The target was an alpha/beta hydrolase fold-3 domain-containing protein from Lactobacillus.

Target sequence: MNYQEQLNELKKSDMRDDVEVKFVPGKHEDGWLSDDTRTELQNMFAHNPMFQNMDHKQDKPAKAPKISIQAFRDGMGAKHKNVAKHELIIDNTILNGSVTCRTYVREDLKDEVLPAMIYVHGGAFYGGSMMAVDDIARAFADFGPYRVFNLEYSLAPEHPFPTALLECYSSLKYLHDNAAMLKLDPDKFYMSGDSAGGNLTAGTAYLDHAIFHTDFLTRIVLYYPDVTEVRDQRKELADTNSYTFKEMENELKALADFFSSDELAGTVYRNGHAQEEHLISILNADHLEEMPPTEVIVGEFDPLRGQGEAFIKKLHDLNVETHYIRYNGMSHAFLDSLGYYPQAEDSIQEAVKFLNK

Starting minibinder sequence: EDIWIELEGMNFFQFFIFAFFAMRGLLRRLEEEDDDDDDDDEEAIEDKLSKIRSFLRKLFEDIDEEDLEELMRPFRKVIRS

This is the structural model for those sequences.
Amino acid sequence: MNYQEQLNELKKSDMRDDVEVKFVPGKHEDGWLSDDTRTELQNMFAHNPMFQNMDHKQDKPAKAPKISIQAFRDGMGAKHKNVAKHELIIDNTILNGSVTCRTYVREDLKDEVLPAMIYVHGGAFYGGSMMAVDDIARAFADFGPYRVFNLEYSLAPEHPFPTALLECYSSLKYLHDNAAMLKLDPDKFYMSGDSAGGNLTAGTAYLDHAIFHTDFLTRIVLYYPDVTEVRDQRKELADTNSYTFKEMENELKALADFFSSDELAGTVYRNGHAQEEHLISILNADHLEEMPPTEVIVGEFDPLRGQGEAFIKKLHDLNVETHYIRYNGMSHAFLDSLGYYPQAEDSIQEAVKFLNK
Amino acid sequence: EDIWIELEGMNFFQFFIFAFFAMRGLLRRLEEEDDDDDDDDEEAIEDKLSKIRSFLRKLFEDIDEEDLEELMRPFRKVIRS
Repeated sequence: MNYQEQLNELKKSDMRDDVEVKFVPGKHEDGWLSDDTRTELQNMFAHNPMFQNMDHKQDKPAKAPKISIQAFRDGMGAKHKNVAKHELIIDNTILNGSVTCRTYVREDLKDEVLPAMIYVHGGAFYGGSMMAVDDIARAFADFGPYRVFNLEYSLAPEHPFPTALLECYSSLKYLHDNAAMLKLDPDKFYMSGDSAGGNLTAGTAYLDHAIFHTDFLTRIVLYYPDVTEVRDQRKELADTNSYTFKEMENELKALADFFSSDELAGTVYRNGHAQEEHLISILNADHLEEMPPTEVIVGEFDPLRGQGEAFIKKLHDLNVETHYIRYNGMSHAFLDSLGYYPQAEDSIQEAVKFLNK
Repeated sequence: EDIWIELEGMNFFQFFIFAFFAMRGLLRRLEEEDDDDDDDDEEAIEDKLSKIRSFLRKLFEDIDEEDLEELMRPFRKVIRS
């Protein structure tokens, strides 16, 4: 089944109570991997003697390794495959004299008033870039259609919490304050982000609706969001006892254990605040009934799936308008594979459908 | 200029997983450069391995050559498969 045939099949879904499930094309039950995800996990685990030999798992390097944050940032970019169908006008600018931003609009719509779409990249608060998600931003600008603002927010450890979050909110306020000049519809302001960018998106909406009551954002979409830094919550929400596995169960569990045990993001981002700080661990915030309509999109085997599920369920139980989509057969950060994984493209189409309601 | 962060308590398995995710873009690009099935060309294989090795040296400060070879072992098997 080629890419386009898979994309067509992904238009079908199965509603299970409050979850919309997108099955792997050609597989009509939980627990199967997509062919692309299987290959990546085989390269990571199944051909790896370190995973198959527990003695190697206990061996340590000669010295504790130090990583280059810049090299990590340079390597985060998964790909650059453009799925947009229209020509786009793309510029780099600085919002409010402080936040670097890449802007995207369809050339044939350059003079139209359009919805605003702010995109916030992932990268565990210390990595990623607006260029790492350039094709995602292009897809939103094309599919919406939207005027997209892809933020290059400040990264930890140089700029720890709350710098990035405040930059996101100030950018939102600047864009809304200047909507007429920028040809933005002031009643149609959207925001989306992946992983850490999902955290920043949720936090921005929380500041907007629950703290400052500016109510600029009308809808948000969160891709496999990181919503808690609380160690016990991260471990509990990474638990896979309720999951169905048709293949690679040990590998998928090892991946969940690795991510739930990783504390590097908290170390460099949290800035001495408690793990329970509401603007860091948004899952624990009060006043979440004030959040705007929210969609959460996760992969079946993403270690952050449980966090996304917990967050959208909490919003749903507080009578916020919610939508939750699970892409079966996907692992961590499947949106990074836009143009290669049809699920990534389908998820942007679903996000646009939710945002345009 | 560059900021270096120490990764305490990491065994080789965790070290490899971290490196794998840090170079997902590179690995995807190397996979795309392999447009045909002729993976037994030793010169092409060594070129891909050289790129992986170069990135690992950039990512990890002053990595011990023995540790680097240990990280390279899984990549050699994947590239040669």

All structures and effects on binding were computed, and none was tested by experiment.

## Step 1: N11Y

Tyrosine replaced the binder's loop residue N11, which lay against target K57. Predicted affinity decreased relative to the starting design, which remained the reference, the best design so far. Y11 reached target Q58, D59 and K60, while binder F13 lost target F45. The larger ring may have disturbed the packing nearby.

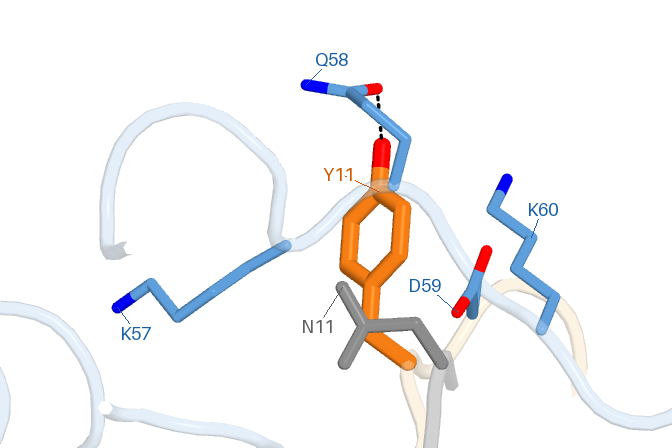
N11Y beside target K57, Q58, D59 and K60, with the old side chain gray, the new one orange and target residues blue. Only one of the repeated predictions is pictured each time, with dashes for its possible hydrogen bonds; a bond that most other predictions lack is treated as absent in the text.

## Step 2: E32D

E32D shortened an acidic side chain in binder helix 1 that hydrogen-bonded to target Y340. The variant was predicted to bind tighter and became the reference. D32 kept that bond; elsewhere, binder L7 gained packing against target P65 and binder I17 lost target M44. These shifts did not clearly explain the gain.

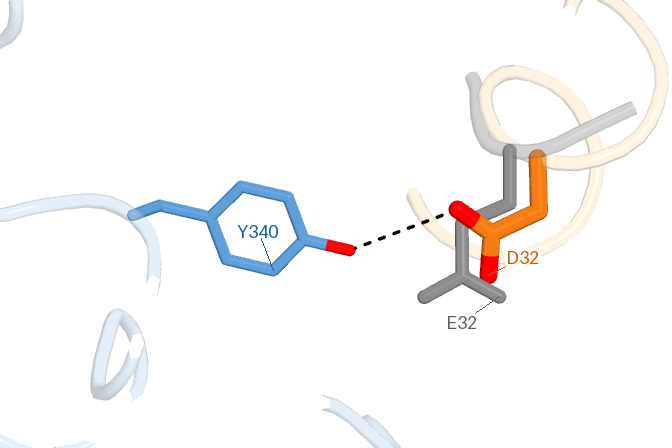
E32D beside target Y340, with the old binder laid onto the new pose.

## Step 3: G25D

Aspartate replaced G25 in binder helix 1, whose backbone hydrogen-bonded to that of target G75. Modelled binding was sharply reduced, and the replacement was dropped. D25 touched target G77 and bonded to the K79 backbone, but binder positions 25 and 26 both lost their backbone bonds to target G75. Glycine probably allowed a close approach that aspartate obstructed.

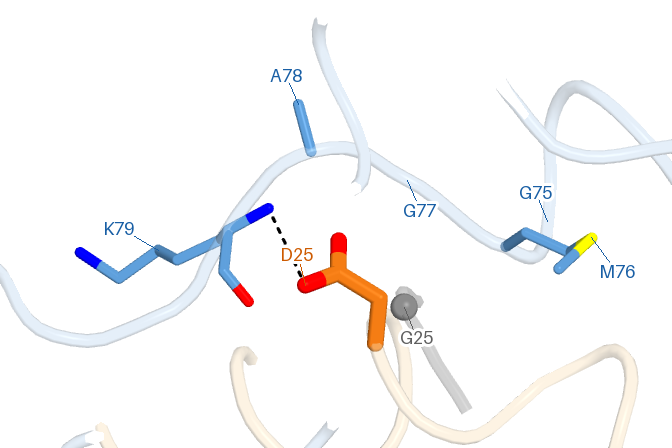
G25D beside the target stretch from G75 to K79.

## Step 4: N11D, F21Q, F55Y, P74F

Before these replacements, binder N11 touched target K60, and F21 in binder helix 1 lay among target M44, L255, F259 and H332. Binder F55 (helix 2) met target A71 and G75, and binder P74 (helix 3) met target N48. The set was predicted to reduce affinity and was not kept.

D11 and Q21 only grazed the target, whereas Y55 added a bond to the target A71 backbone and F74 reached target H47. Removing an aromatic ring from a largely hydrophobic pocket was a plausible cost, although F21Q was not tested alone.

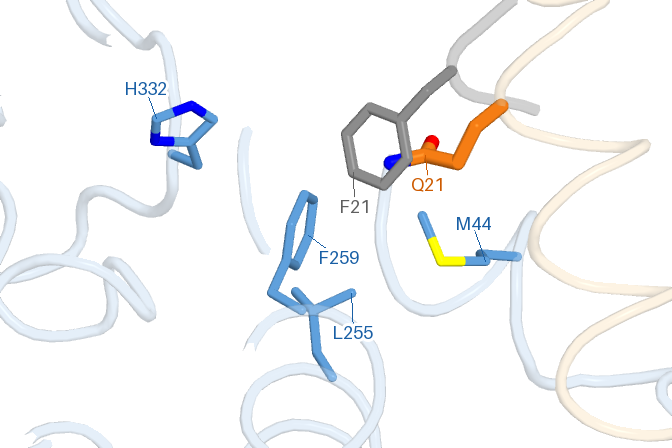
F21Q among target M44, L255, F259 and H332.

## Step 5: L7I, N11T, F13L, R28Y

In the binder's opening loop, L7 contacted target P65 and I67, and N11 touched target K60. In helix 1, F13 met target F45, F51 and A254, and R28 hydrogen-bonded to target S337. The combined replacements were expected to leave the binder better able to bind, and all were carried forward.

I7 lay against target I67 and L264, T11 against Q58, L13 against M50 and F51, and Y28 against A78 and K79. Binder I17 regained target M44, while binder D32 lost its bond to target Y340. Removing a positive charge near target K79 may have helped, but no single replacement could be credited.

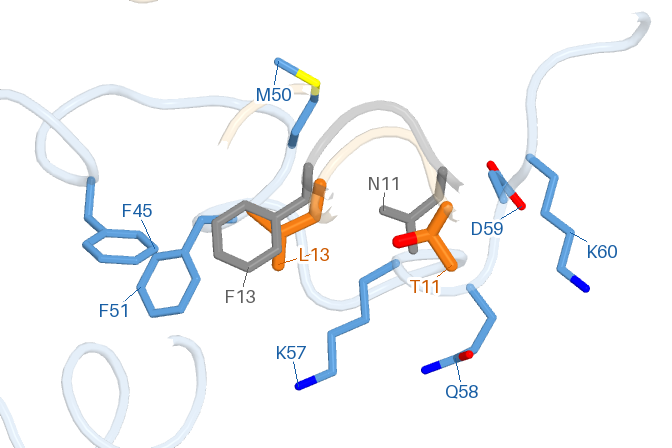
F13L and N11T near target F45, M50, F51 and K57 to K60.

## Step 6: W4F, F12Y

The binder's loop residue W4 rested on target K66, I67 and S68, and its helix 1 residue F12 on target M50, D59, K60 and P61. With both replaced, predicted affinity increased, giving a new reference. F4 retained only target S68, Y12 kept the old contacts, including a backbone bond to target D59, and binder T11 gained target K60. A hydroxyl might suit this polar target loop, but the contacts left the cause unresolved.

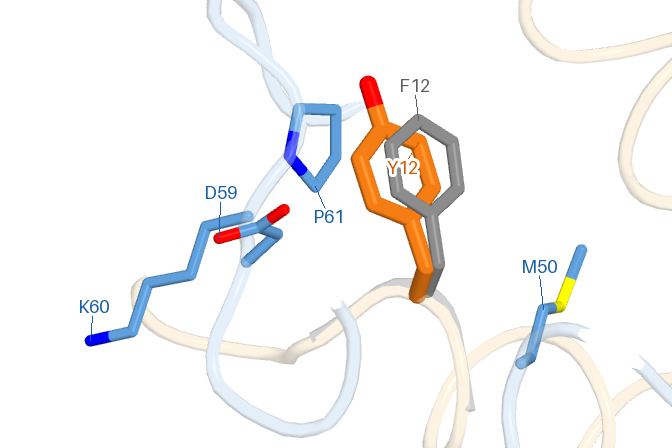
F12Y against target M50, D59, K60 and P61.

## Step 7: I3F, I5L, E6Q, F60L

These replacements fell in binder loops. I3 touched target P157 and E158, I5 target I69, L264 and V268, E6 target K66, and F60 target I67. The variant was predicted to bind more weakly than the reference and was set aside.

F3 added packing against target I69 and Q6 kept target K66, but L5 lost target L264 and L60 moved to target P65. Backbone bonds at binder positions 3 and 5 survived, so a poorer side-chain fit was a possible cause.

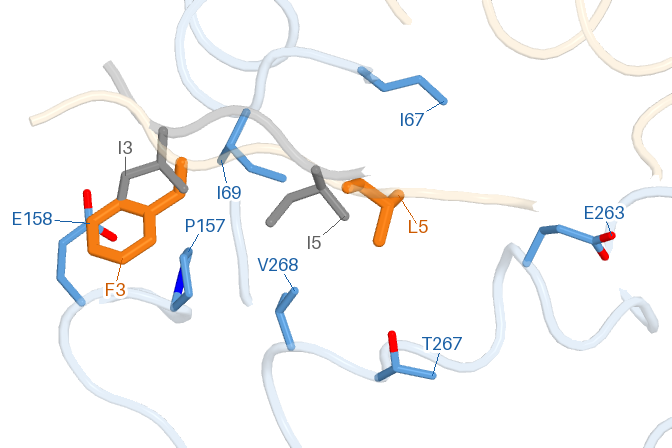
I5L and I3F near target I67, I69, P157, E158 and V268.

## Step 8: F4I

Isoleucine replaced binder F4, which touched target S68. Modelled binding was essentially unchanged, and F4 stayed. I4 contacted target K66, I67 and S68, and binder I7 gained a backbone bond to target P65, while some packing elsewhere was lost. Position 4 apparently did not need an aromatic ring.

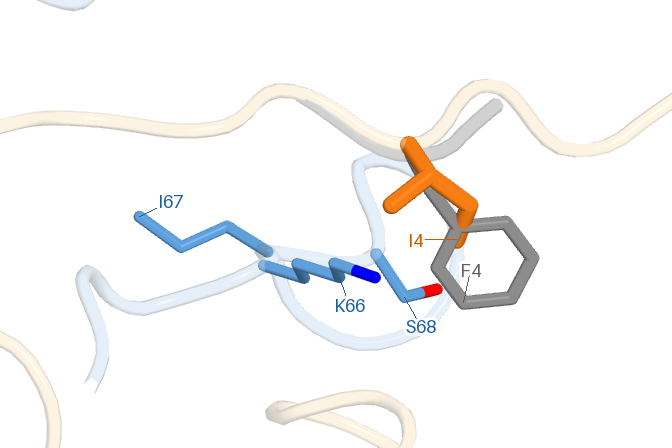
F4I beside target K66, I67 and S68.

## Step 9: F20Y

F20Y added a hydroxyl to a ring in binder helix 1 that lay against target E40, N43 and M44. It was predicted to roughly preserve affinity, and the reference stood. Y20 kept target E40 and M44 but lost N43. The hydroxyl formed no hydrogen bond to the target, which may explain the lack of benefit.

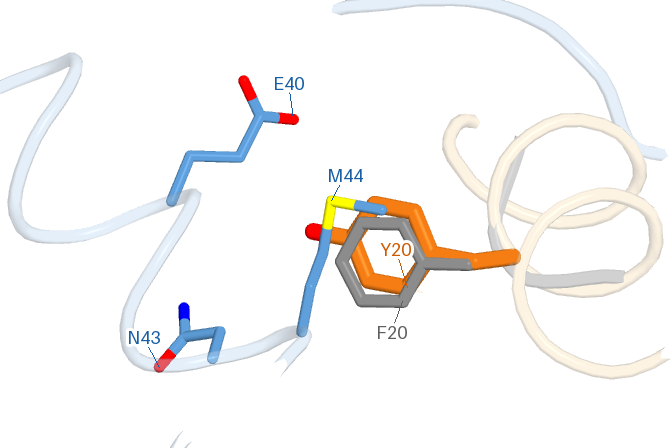
F20Y beside target E40, N43 and M44.

## Step 10: L13E, L59Y

Binder L13 touched target M50 and F51, while L59 in binder helix 2 rested on target A71 and F72. The paired replacements were expected to leave the binder far less able to bind and were discarded.

E13 formed a salt bridge with target K57 but lost M50. Y59 added target I67, and binder A22 lost its backbone bond to target M76. A charge beside hydrophobic residues, crowding by tyrosine, or both could have outweighed the new contacts.

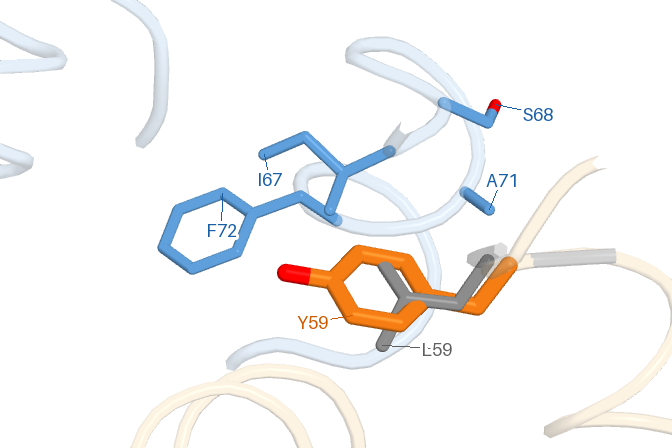
L59Y among target I67, S68, A71 and F72.

## Step 11: A22P, F55Y, L59M, E61A

A22 in binder helix 1 touched target F72 and bonded to the M76 backbone. Binder F55 and L59 together covered target A71, F72 and G75, and the binder's loop residue E61 lay along target K66. Predicted affinity decreased greatly with these replacements, and the reference was retained.

P22 lost the backbone bond, Y55 traded its packing for a bond to the target A71 backbone, M59 lost target A71, and A61 kept only its backbone bond to target K66. Proline lacks an amide hydrogen and may have distorted the helix, though its effect was not isolated.

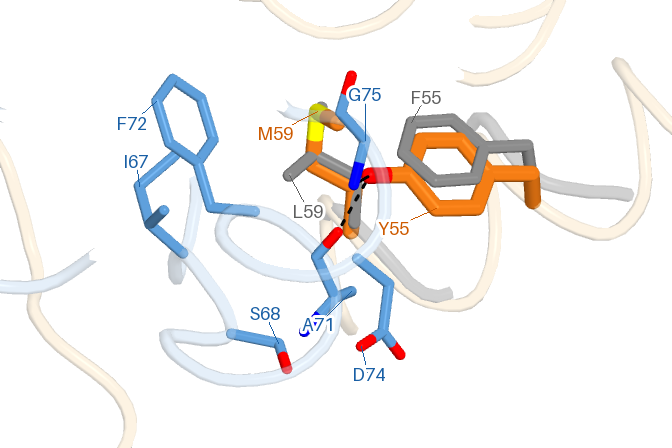
L59M and F55Y near target S68, A71, F72 and G75.

## Step 12: Q14F, F16W, R29Y, K58Y

In binder helix 1, Q14 touched target F258 and hydrogen-bonded to S261, F16 met target M44, N48 and M50, and R29 grazed target D74. K58 in binder helix 2 brushed target S68 and A71. The variant was predicted to bind more weakly and was not adopted.

F14 touched target F258 and D262 without the hydrogen bond, and W16 bonded to the target M44 backbone but lost M50. Y29 had no stable partner, while Y58 met target A71 and bonded to D74. The new contacts possibly failed to offset the lost ones.

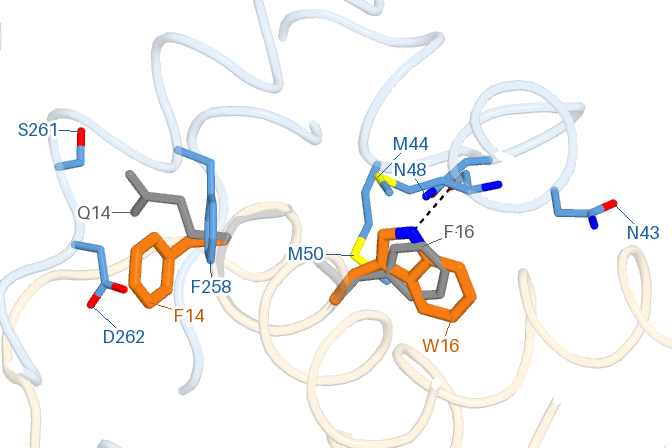
F16W and Q14F near target M44, N48, M50, F258, S261 and D262.

## Step 13: D2I, I17E, L71W, P74S

The binder's loop residue D2 hydrogen-bonded to target S68 and the Q70 backbone, and I17 in helix 1 sat among target M44, F45 and F258. In binder helix 3, L71 and P74 touched target M50 and N48, respectively. Modelled binding after these replacements was strongly reduced, and none was kept.

I2 lost both bonds, E17 retained only target F258, W71 made no lasting contact, and S74 shifted to target P49. Placing a charge in the hydrophobic patch was one likely penalty among several.

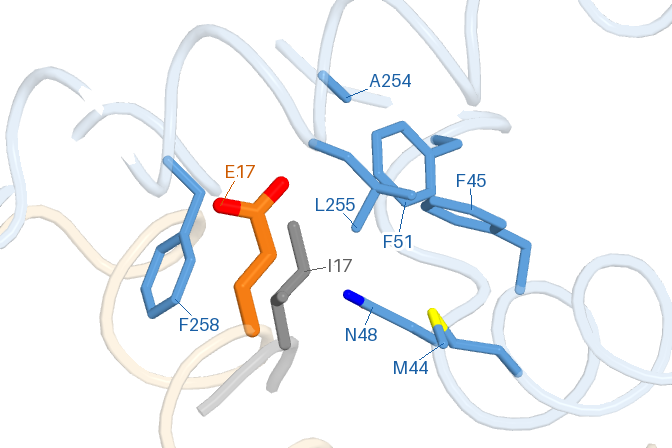
I17E near target M44, F45, F51, L255 and F258.

## Step 14: Y12F, F15A, M23D, F55L

In binder helix 1, Y12 lay against target M50 and D59 to P61, F15 touched target P65, and M23 grazed target G75. Binder F55 covered target A71 and G75. The set was predicted to reduce affinity greatly and was rejected.

F12 kept the old contacts, but A15 and L55 no longer held the target. D23 sat against target G75, whose backbone bonds to binder R24 and L26 disappeared. Both the missing rings and the new charge could have contributed.

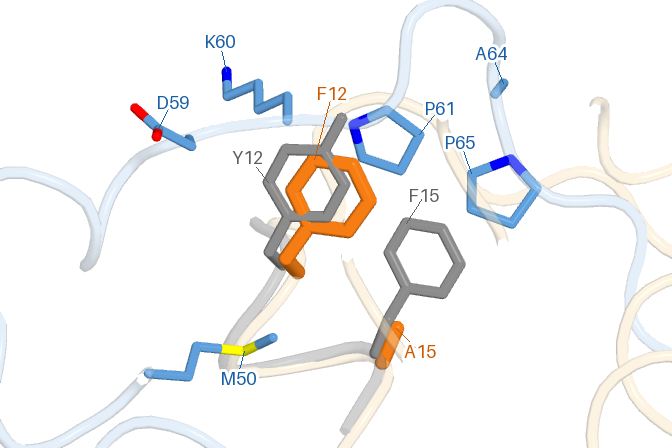
Y12F and F15A near target M50, D59, K60, P61 and P65.

## Step 15: K77L

Leucine replaced K77 in binder helix 3, which touched target H47. The binder was expected to be about as able to bind as before, and K77 stayed. L77 kept the same contact, suggesting that it did not depend on the positive charge.

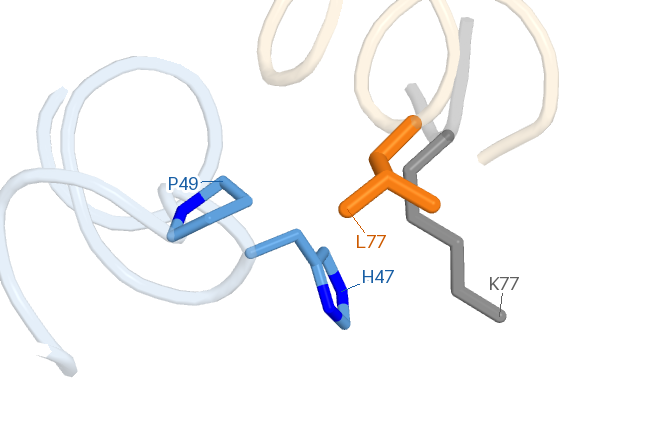
K77L beside target H47 and P49.

## Step 16: I17Q

Glutamine replaced binder I17, which contacted target M44, F45 and F258. Predicted affinity fell far below that of the reference, and I17 was retained. Q17 touched target M50 and F258 but lost M44 and F45. Like the glutamate in step 13, the neutral amide was probably too polar for this hydrophobic patch.

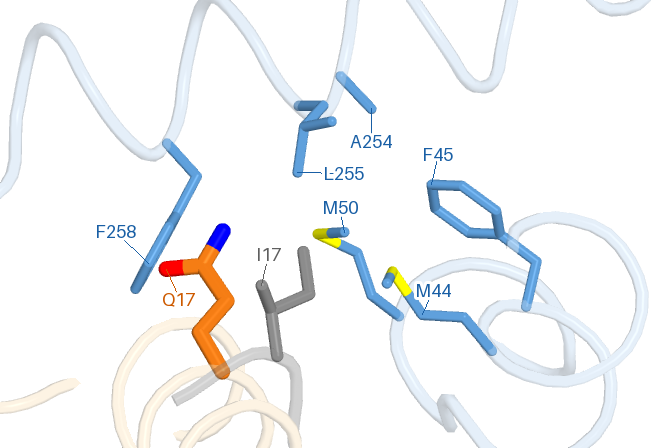
I17Q among target M44, F45, M50 and F258.

## Final design and target preferences

The best design came from step 6. It carried W4F, L7I, N11T, F12Y, F13L, R28Y and E32D, and was predicted to bind far better than the start, with a confidently modelled interface.

Final sequence: EDIFIEIEGMTYLQFFIFAFFAMRGLLYRLEDEDDDDDDDDEEAIEDKLSKIRSFLRKLFEDIDEEDLEELMRPFRKVIRS

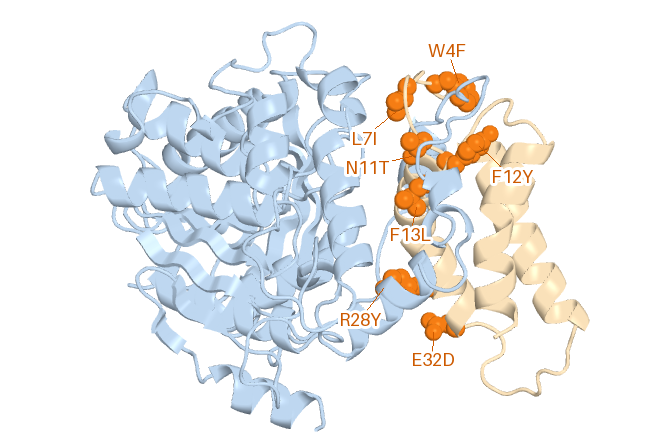
The final complex, with the target pale blue, the binder pale orange and side chains that differ from the start as orange spheres.

The predictions favored a hydrophobic face on binder helix 1, with L13, F16, I17, F18 and F21 covering target M44, F45, M50, F51, F72, L255, F258 and F259. Evidence was clearest for a nonpolar residue at binder position 17, glycine at 25, and aspartate over glutamate at 32. Binder I3, I5, L59 and E61 added backbone bonds along target K66 to I69.

Combined replacements gave weaker support for phenylalanine at binder positions 15, 21 and 55, leucine at 13 and 59, threonine at 11, and tyrosine at 12 and 28. Positions 4, 20 and 77 tolerated the alternatives tried. The predictions disfavored polar residues on the hydrophobic face, tyrosine at 11, and changes that cost backbone bonds to target G75 and M76, even when new contacts formed elsewhere.